Reshaping a nanobody against the ribonuclease P protein component

The starting design is a nanobody (VHH) that sits across strands, helices and loops of its target, the ribonuclease P protein component from a Gammaproteobacteria bacterium.

Target sequence: MKIPALVGKKDFDNVFKNSDTSFSSGPFVVILKKNEISSARTGIIIQKKFVKLAVNRNYIKRKFREIIMRSKLNSYDAILMVKNKIEEFDKLKIKKNFIDLESKIEKI

Starting nanobody: EVQLVESGGGVVQPGGSLRLSCVASRISDILAFMAWYRQTPGNQRDWLATIFFDGSTRYADSVKGRFTVSRDNAKNTVYLQMNSLRPEDTALYYCRDFADNYWGQGTLVTVSS

Predicted structure:
Amino acid sequence: MKIPALVGKKDFDNVFKNSDTSFSSGPFVVILKKNEISSARTGIIIQKKFVKLAVNRNYIKRKFREIIMRSKLNSYDAILMVKNKIEEFDKLKIKKNFIDLESKIEKI
Amino acid sequence: EVQLVESGGGVVQPGGSLRLSCVASRISDILAFMAWYRQTPGNQRDWLATIFFDGSTRYADSVKGRFTVSRDNAKNTVYLQMNSLRPEDTALYYCRDFADNYWGQGTLVTVSS
């Protein structure tokens, strides 16, 4: 585990409060806020009602951390949220969403 | 493409109330995750309130207890109820969608005696 996590309610609130950048791909929303440390931090909000199986929630978390780790967002707090129920957990479709998210991150 | 349109601004006396509306021009869950902000000339925008996908809400300390955000999915509208208004609440008020980072043009609220 190489990237620190956002851990406190205040850290999450600060991103929601002060973020200038957000975008989506399919059911995923990414919210970015520049921080004052020289490290990326990740936050992940996935409600069980949207992604019921833990194995699928863990897959999403891993994919998000991978794209942030590959990115140049060295001074950003990044939150991923799932905005609606994923009725059919199709890994090909989800990989396509994460490729799209990675492309959007690269433009930052 | 989605457009956000704020309305409900106006002139009101201190202690008064207004309800602002934010309407999305197209359907979808865009209004499911939104925030209200305000701005005065020459200053940075201030965050006021956020409503999340699950309907939970958060507020800035400066407006907590006076402002309430709510959502009517049937009307594709998010509201900001503003009570006990003060002269320092005078500003241009904006809604923002987090899903695709859309902003409205704003609605002006003036609180003056």

All structures and binding outcomes here come from computation, not experiment. Residues are numbered sequentially along each chain, not by an antibody scheme.

The binder's F33 in CDR1, with F52 and F53 in CDR2, covers a largely hydrophobic target patch that includes F16, V29, I31, F50 and M81. CDR3 hydrogen-bonds along the target's S19 to S24 stretch, while binder R45 and R58 form salt bridges with target D20 and D13, respectively. Each round alters the parent sequence, meaning the best design so far.

Round 1. Q: What happens with F53L/R96L, in CDR2 and CDR3? A: The variant ranks far worse, and the parent sequence stays. Binder F53 originally rests against target V29, F50, M81 and K83, and binder R96 hydrogen-bonds to the backbone of target S19. With both leucines, the nanobody cannot be placed reliably, and this round cannot divide the blame between them.

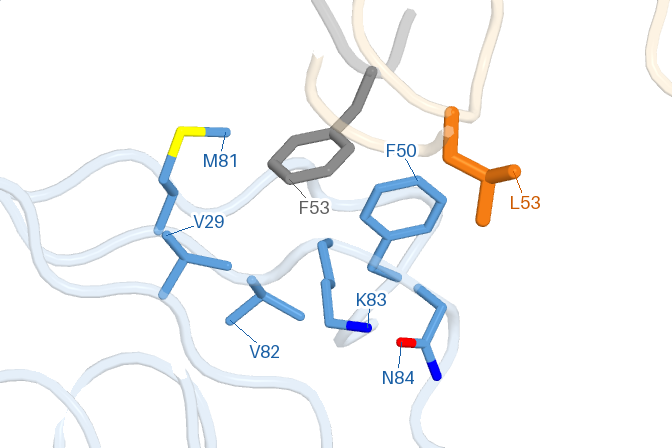
F53L is shown with the old side chain in gray, the new one in orange, and target residues including V29, F50, M81 and K83 in blue. Dashes in these pictures mark polar contacts in a single prediction; the description keeps to bonds found in a majority of the models.

Round 2. Q: How does F52L fare in CDR2? A: It is predicted to be tolerated, ranking about level, and is not kept. The phenylalanine lies against target F16 and M81, whereas leucine only grazes M81, and binder R58 now sits near the like-charged target K9. These contacts do not explain why so little changes.

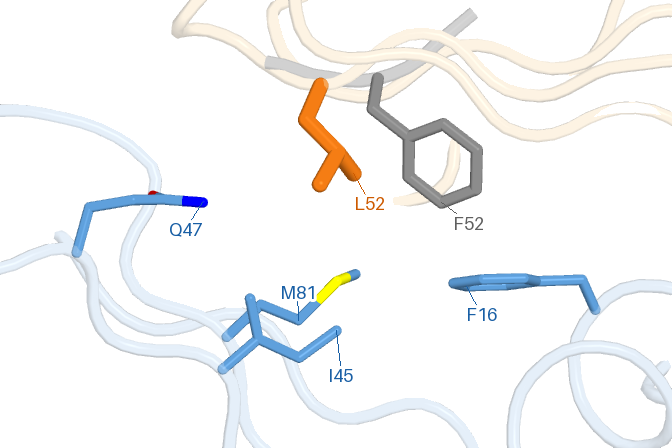
F52L is shown beside target F16, I45, Q47 and M81.

Round 3. Q: What does R96Q do in CDR3? A: It gives a far poorer predicted binder and is dropped. Arginine hydrogen-bonds to the backbone of target S19, while the glutamine variant has no dependable bound structure. Glutamine can also donate hydrogen bonds, so polarity alone seems insufficient here.

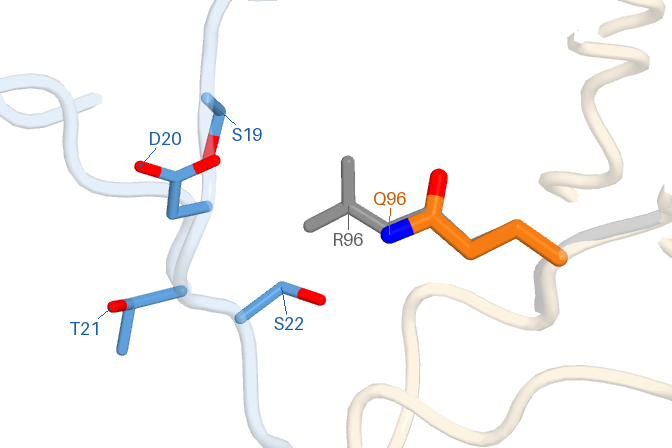
R96Q is laid onto the earlier design's pose, beside target S19, D20, T21 and S22.

Round 4. Q: What follows from F33V in CDR1? A: The variant is predicted to bind better and becomes the parent sequence. Phenylalanine touches target F16, V29, I31 and M81, while the smaller valine meets M81 and K83. Binder F52 gains contact with target I45, binder D54 with target F50, and binder S56 hydrogen-bonds to target Q47. Meanwhile, binder F53 leaves target V29 and M81, and binder D100 loses its hydrogen bond to target S24. Removing bulk may let CDR2 settle more favorably.

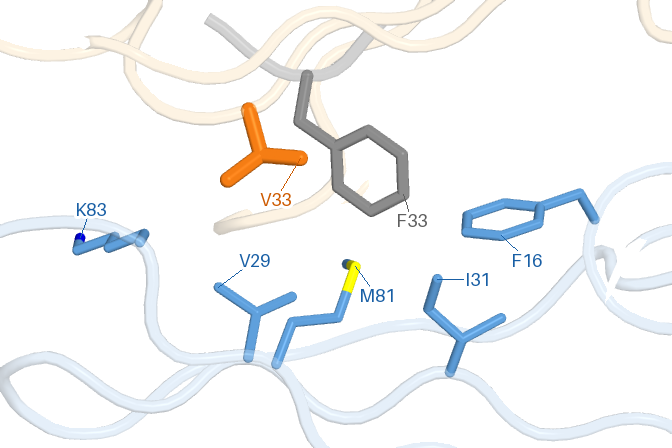
F33V is shown among target F16, V29, I31, M81 and K83.

Round 5. Q: How does R96T compare in CDR3? A: It scores far below the parent sequence and is discarded. In this parent, arginine only brushes target F16 and S19 through S22, yet threonine leaves the binding arrangement uncertain. Such light contacts do not account for so large an effect.

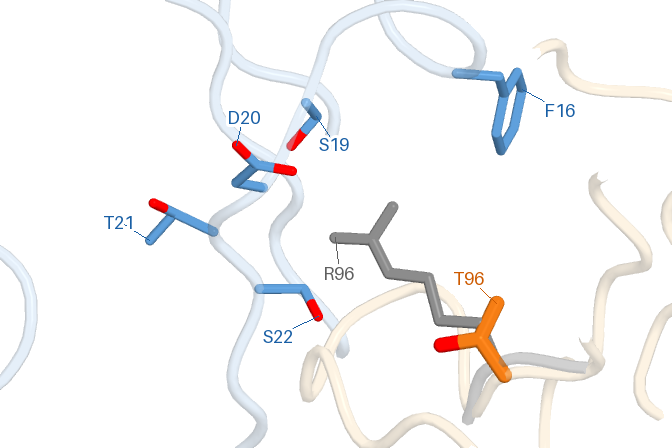
R96T is overlaid on the earlier design's pose, near target F16 and S19 through S22.

Round 6. Q: What comes of S56L in CDR2? A: It ranks about the same, so serine stays. Leucine replaces the hydrogen bond to target Q47 with packing against that residue, and one contact may offset the other.

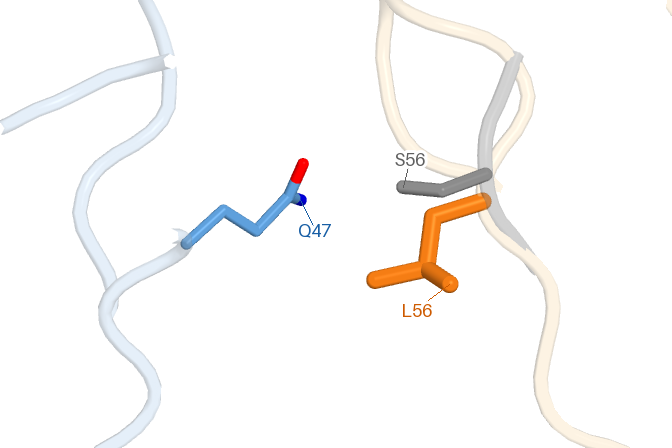
S56L is shown next to target Q47.

Round 7. Q: What is the effect of R96K in CDR3? A: The swap is predicted to be severely damaging and is not kept. Of arginine's light contacts, lysine retains only target S19, and binder V33 loses its packing against target K83. Since the positive charge survives, the position probably depends on arginine's reach or its flat guanidinium group.

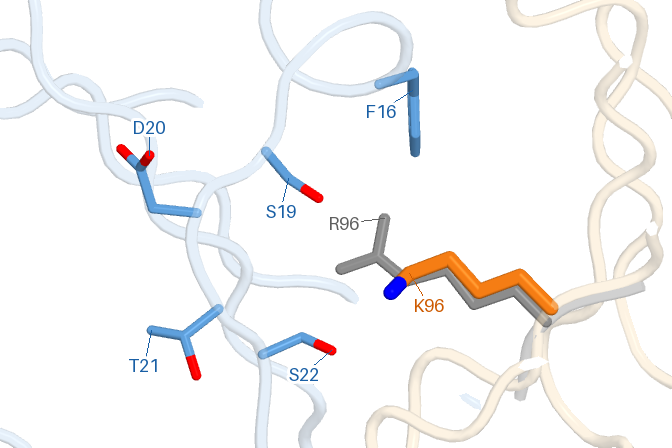
R96K is shown with target F16 and S19 through S22.

Round 8. Q: Where does A99M, in CDR3, rank? A: It ranks far worse, leaving the parent sequence unchanged. The alanine's backbone hydrogen-bonds to both the backbone and side chain of target S24. With methionine, no reliable complex emerges, perhaps because a long side chain obstructs the close approach these bonds need.

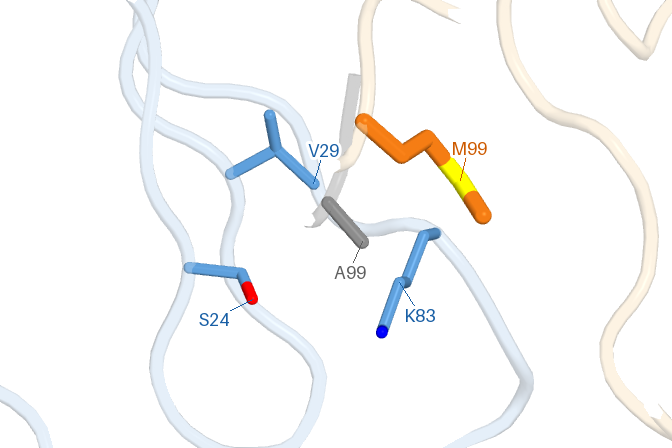
A99M is shown beside target S24, V29 and K83.

Round 9. Q: What happens with A99F/N101Y, both in CDR3? A: The pair is predicted to bind far worse and is dropped. In the parent, binder A99 bonds to target S24, while binder N101 lies against target T21 and S22 and hydrogen-bonds to the latter. The variant's placement is uncertain. Aromatic rings may crowd this strand, but neither swap is tested alone.

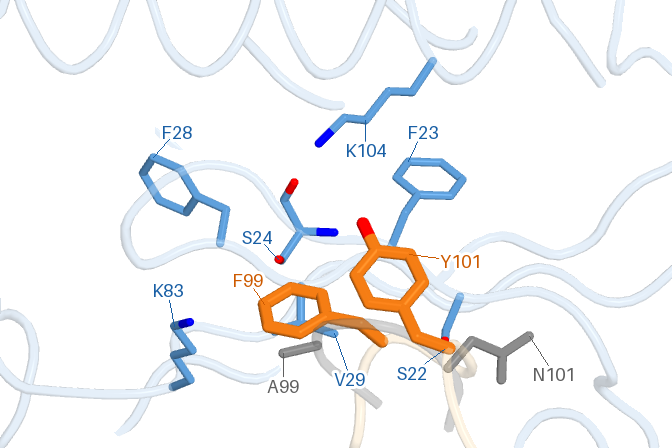
A99F/N101Y is laid onto the earlier design's pose, near target residues including S22, F23, S24 and V29.

Round 10. Q: How does D54M fare in CDR2? A: This is a poorer predicted binder, so aspartate stays. Aspartate touches target K49 and F50 and forms a salt bridge with K49. Methionine keeps only the F50 contact, suggesting that pairing with the lysine matters more than added hydrophobic surface.

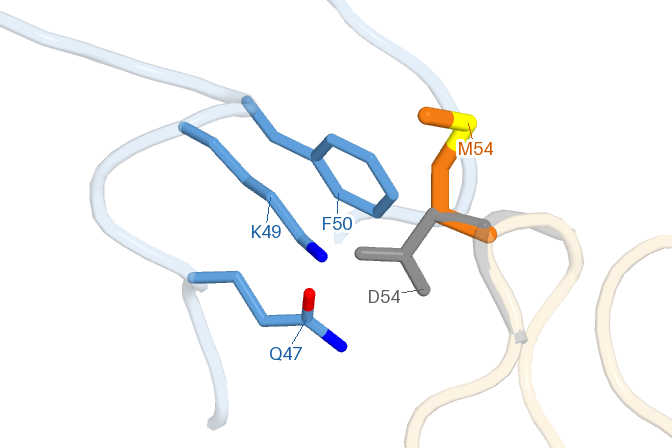
D54M is shown with target Q47, K49 and F50.

Round 11. Q: What does R58K do in CDR2? A: It scores below the parent sequence and is set aside. Both side chains rest against target F16, but lysine loses the salt bridge to target D13. The likely cost is a contact given up with nothing gained in return.

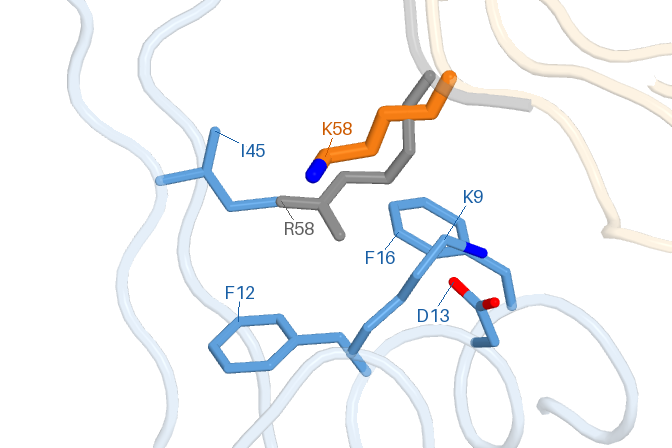
R58K is shown near target K9, F12, D13, F16 and I45.

Round 12. Q: What does R58Y do at the same position? A: It is predicted to be advantageous and enters the parent sequence. Tyrosine gives up target D13 and F16 and settles against target I45. In the binder's framework, Y37 gains contact with target K17, and R45 gains hydrogen bonds to the backbone of target K17 and S19. The salt bridge thus appears dispensable when other contacts compensate.

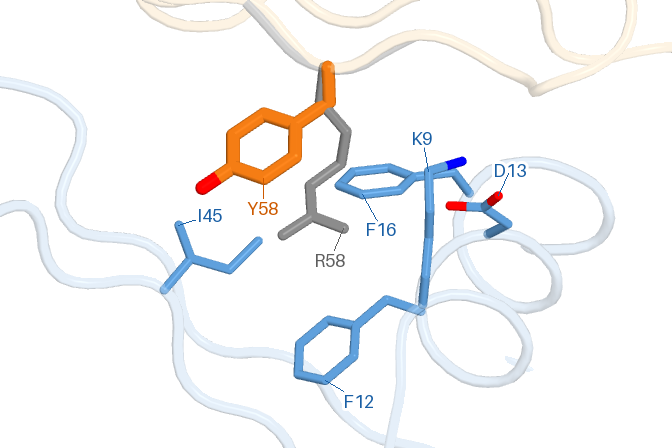
R58Y is shown near target K9, F12, D13, F16 and I45.

Round 13. Q: How does S56T compare in CDR2? A: It scores about level with the parent sequence and is not adopted. Serine hydrogen-bonds to target Q47, which threonine only skims. Together with S56L, this suggests that the bond contributes little.

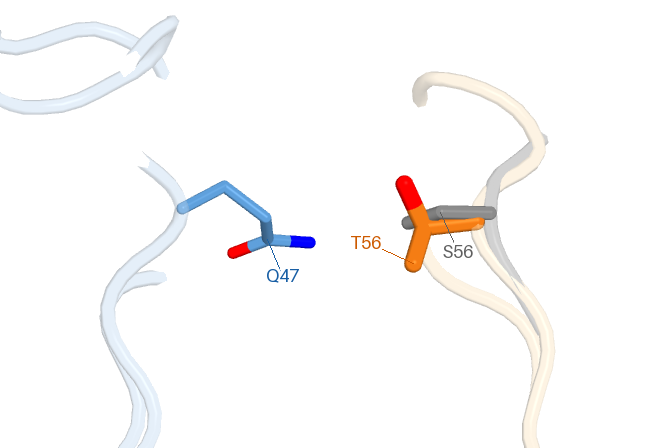
S56T is shown next to target Q47.

Round 14. Q: What comes of D100E in CDR3? A: Predicted binding is essentially unchanged, and aspartate stays. Aspartate lightly touches target S22 and S24, and glutamate only S24. Neither is much engaged, which may be why the extra length makes little difference.

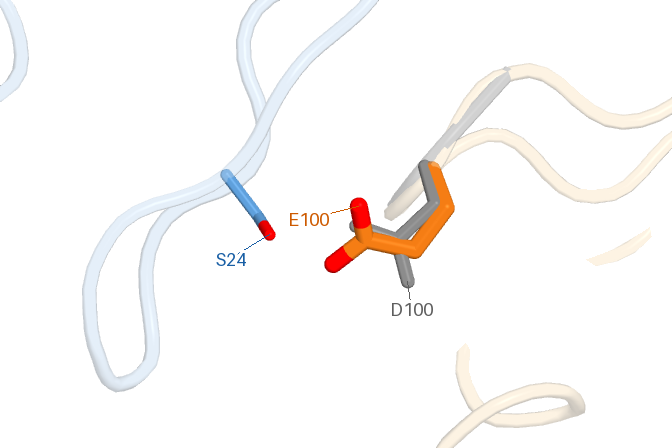
D100E is shown beside target S24.

Round 15. Q: What follows from F53P/A99G, in CDR2 and CDR3? A: The variant ranks better and becomes the parent sequence. Proline sits against target K83, which the phenylalanine by now only grazes, and glycine preserves both backbone hydrogen bonds to target S24. Binder F52 gains packing with target F50 and K83, while binder A32 loses its packing with target K83, and binder D54 with target K49. Smaller residues may let the loops fit more closely, but neither swap can be credited separately.

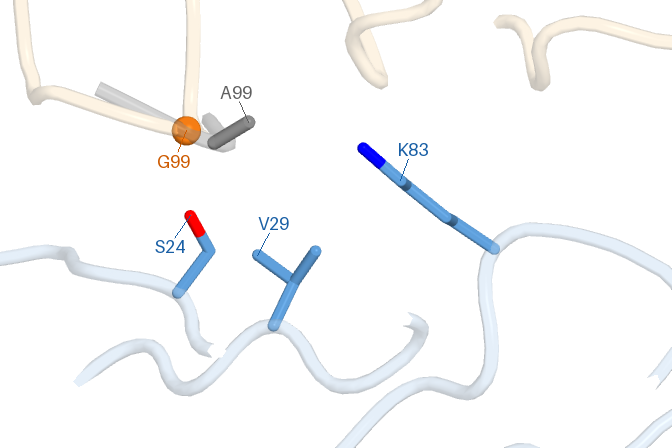
A99G is shown beside target S24, V29 and K83.

Round 16. Q: What is the effect of D54E in CDR2? A: It ranks about the same and is not carried forward. Glutamate keeps the salt bridge to target K49 and the contact with target F50, and adds packing against K49. Binder S56 also hydrogen-bonds to that lysine, and binder D61 no longer lies near the like-charged target D13. These apparent gains bring no clear benefit, and either acid seems to serve.

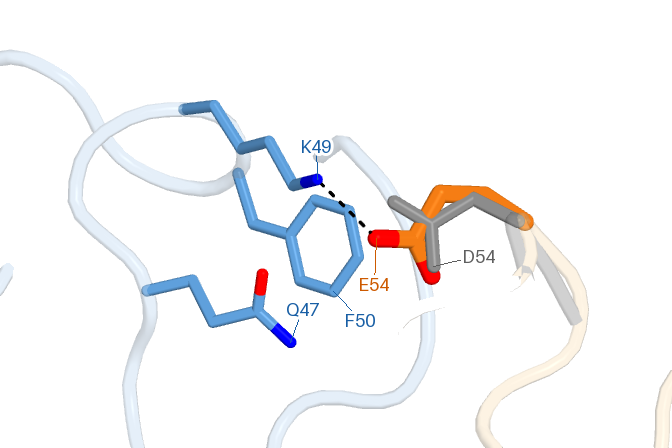
D54E is shown with target Q47, K49 and F50.

The best design overall carries F33V/F53P/R58Y/A99G. It ranks far better than the start, and its interface is predicted with confidence.

Final nanobody: EVQLVESGGGVVQPGGSLRLSCVASRISDILAVMAWYRQTPGNQRDWLATIFPDGSTYYADSVKGRFTVSRDNAKNTVYLQMNSLRPEDTALYYCRDFGDNYWGQGTLVTVSS

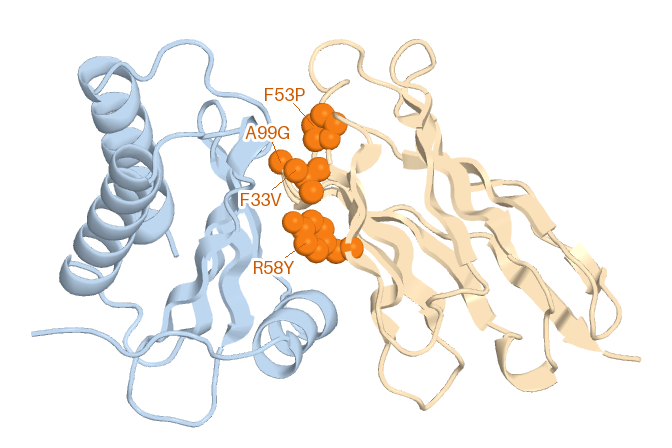
The whole final complex shows the target in pale blue and the binder in pale orange, with side chains that differ from the start as orange spheres.

Against this target, the predictions favor a CDR3 that lies close along target S19 to S24. Binder R96 bonds to the backbone of target S19, and even lysine is a poor substitute. Binder F98 covers target F16, I31 and M81 and, like binder N101, hydrogen-bonds to target S22. Binder position 99 appears to need a small residue whose backbone can pair with target S24.

Around target M81 and K83, the predictions favor compact valine at binder position 33, with a hydrophobic residue at 52. Proline at 53 is supported only together with glycine at 99. They also favor an acid at binder position 54 facing target K49, and tyrosine at binder position 58. The framework's Y37, R45 and W47 extend the modelled interface around target K17, while binder positions 56 and 100 accept the swaps tried. The changes to avoid in the binder are replacing R96, adding bulk at 99, and giving up a salt bridge without a compensating contact.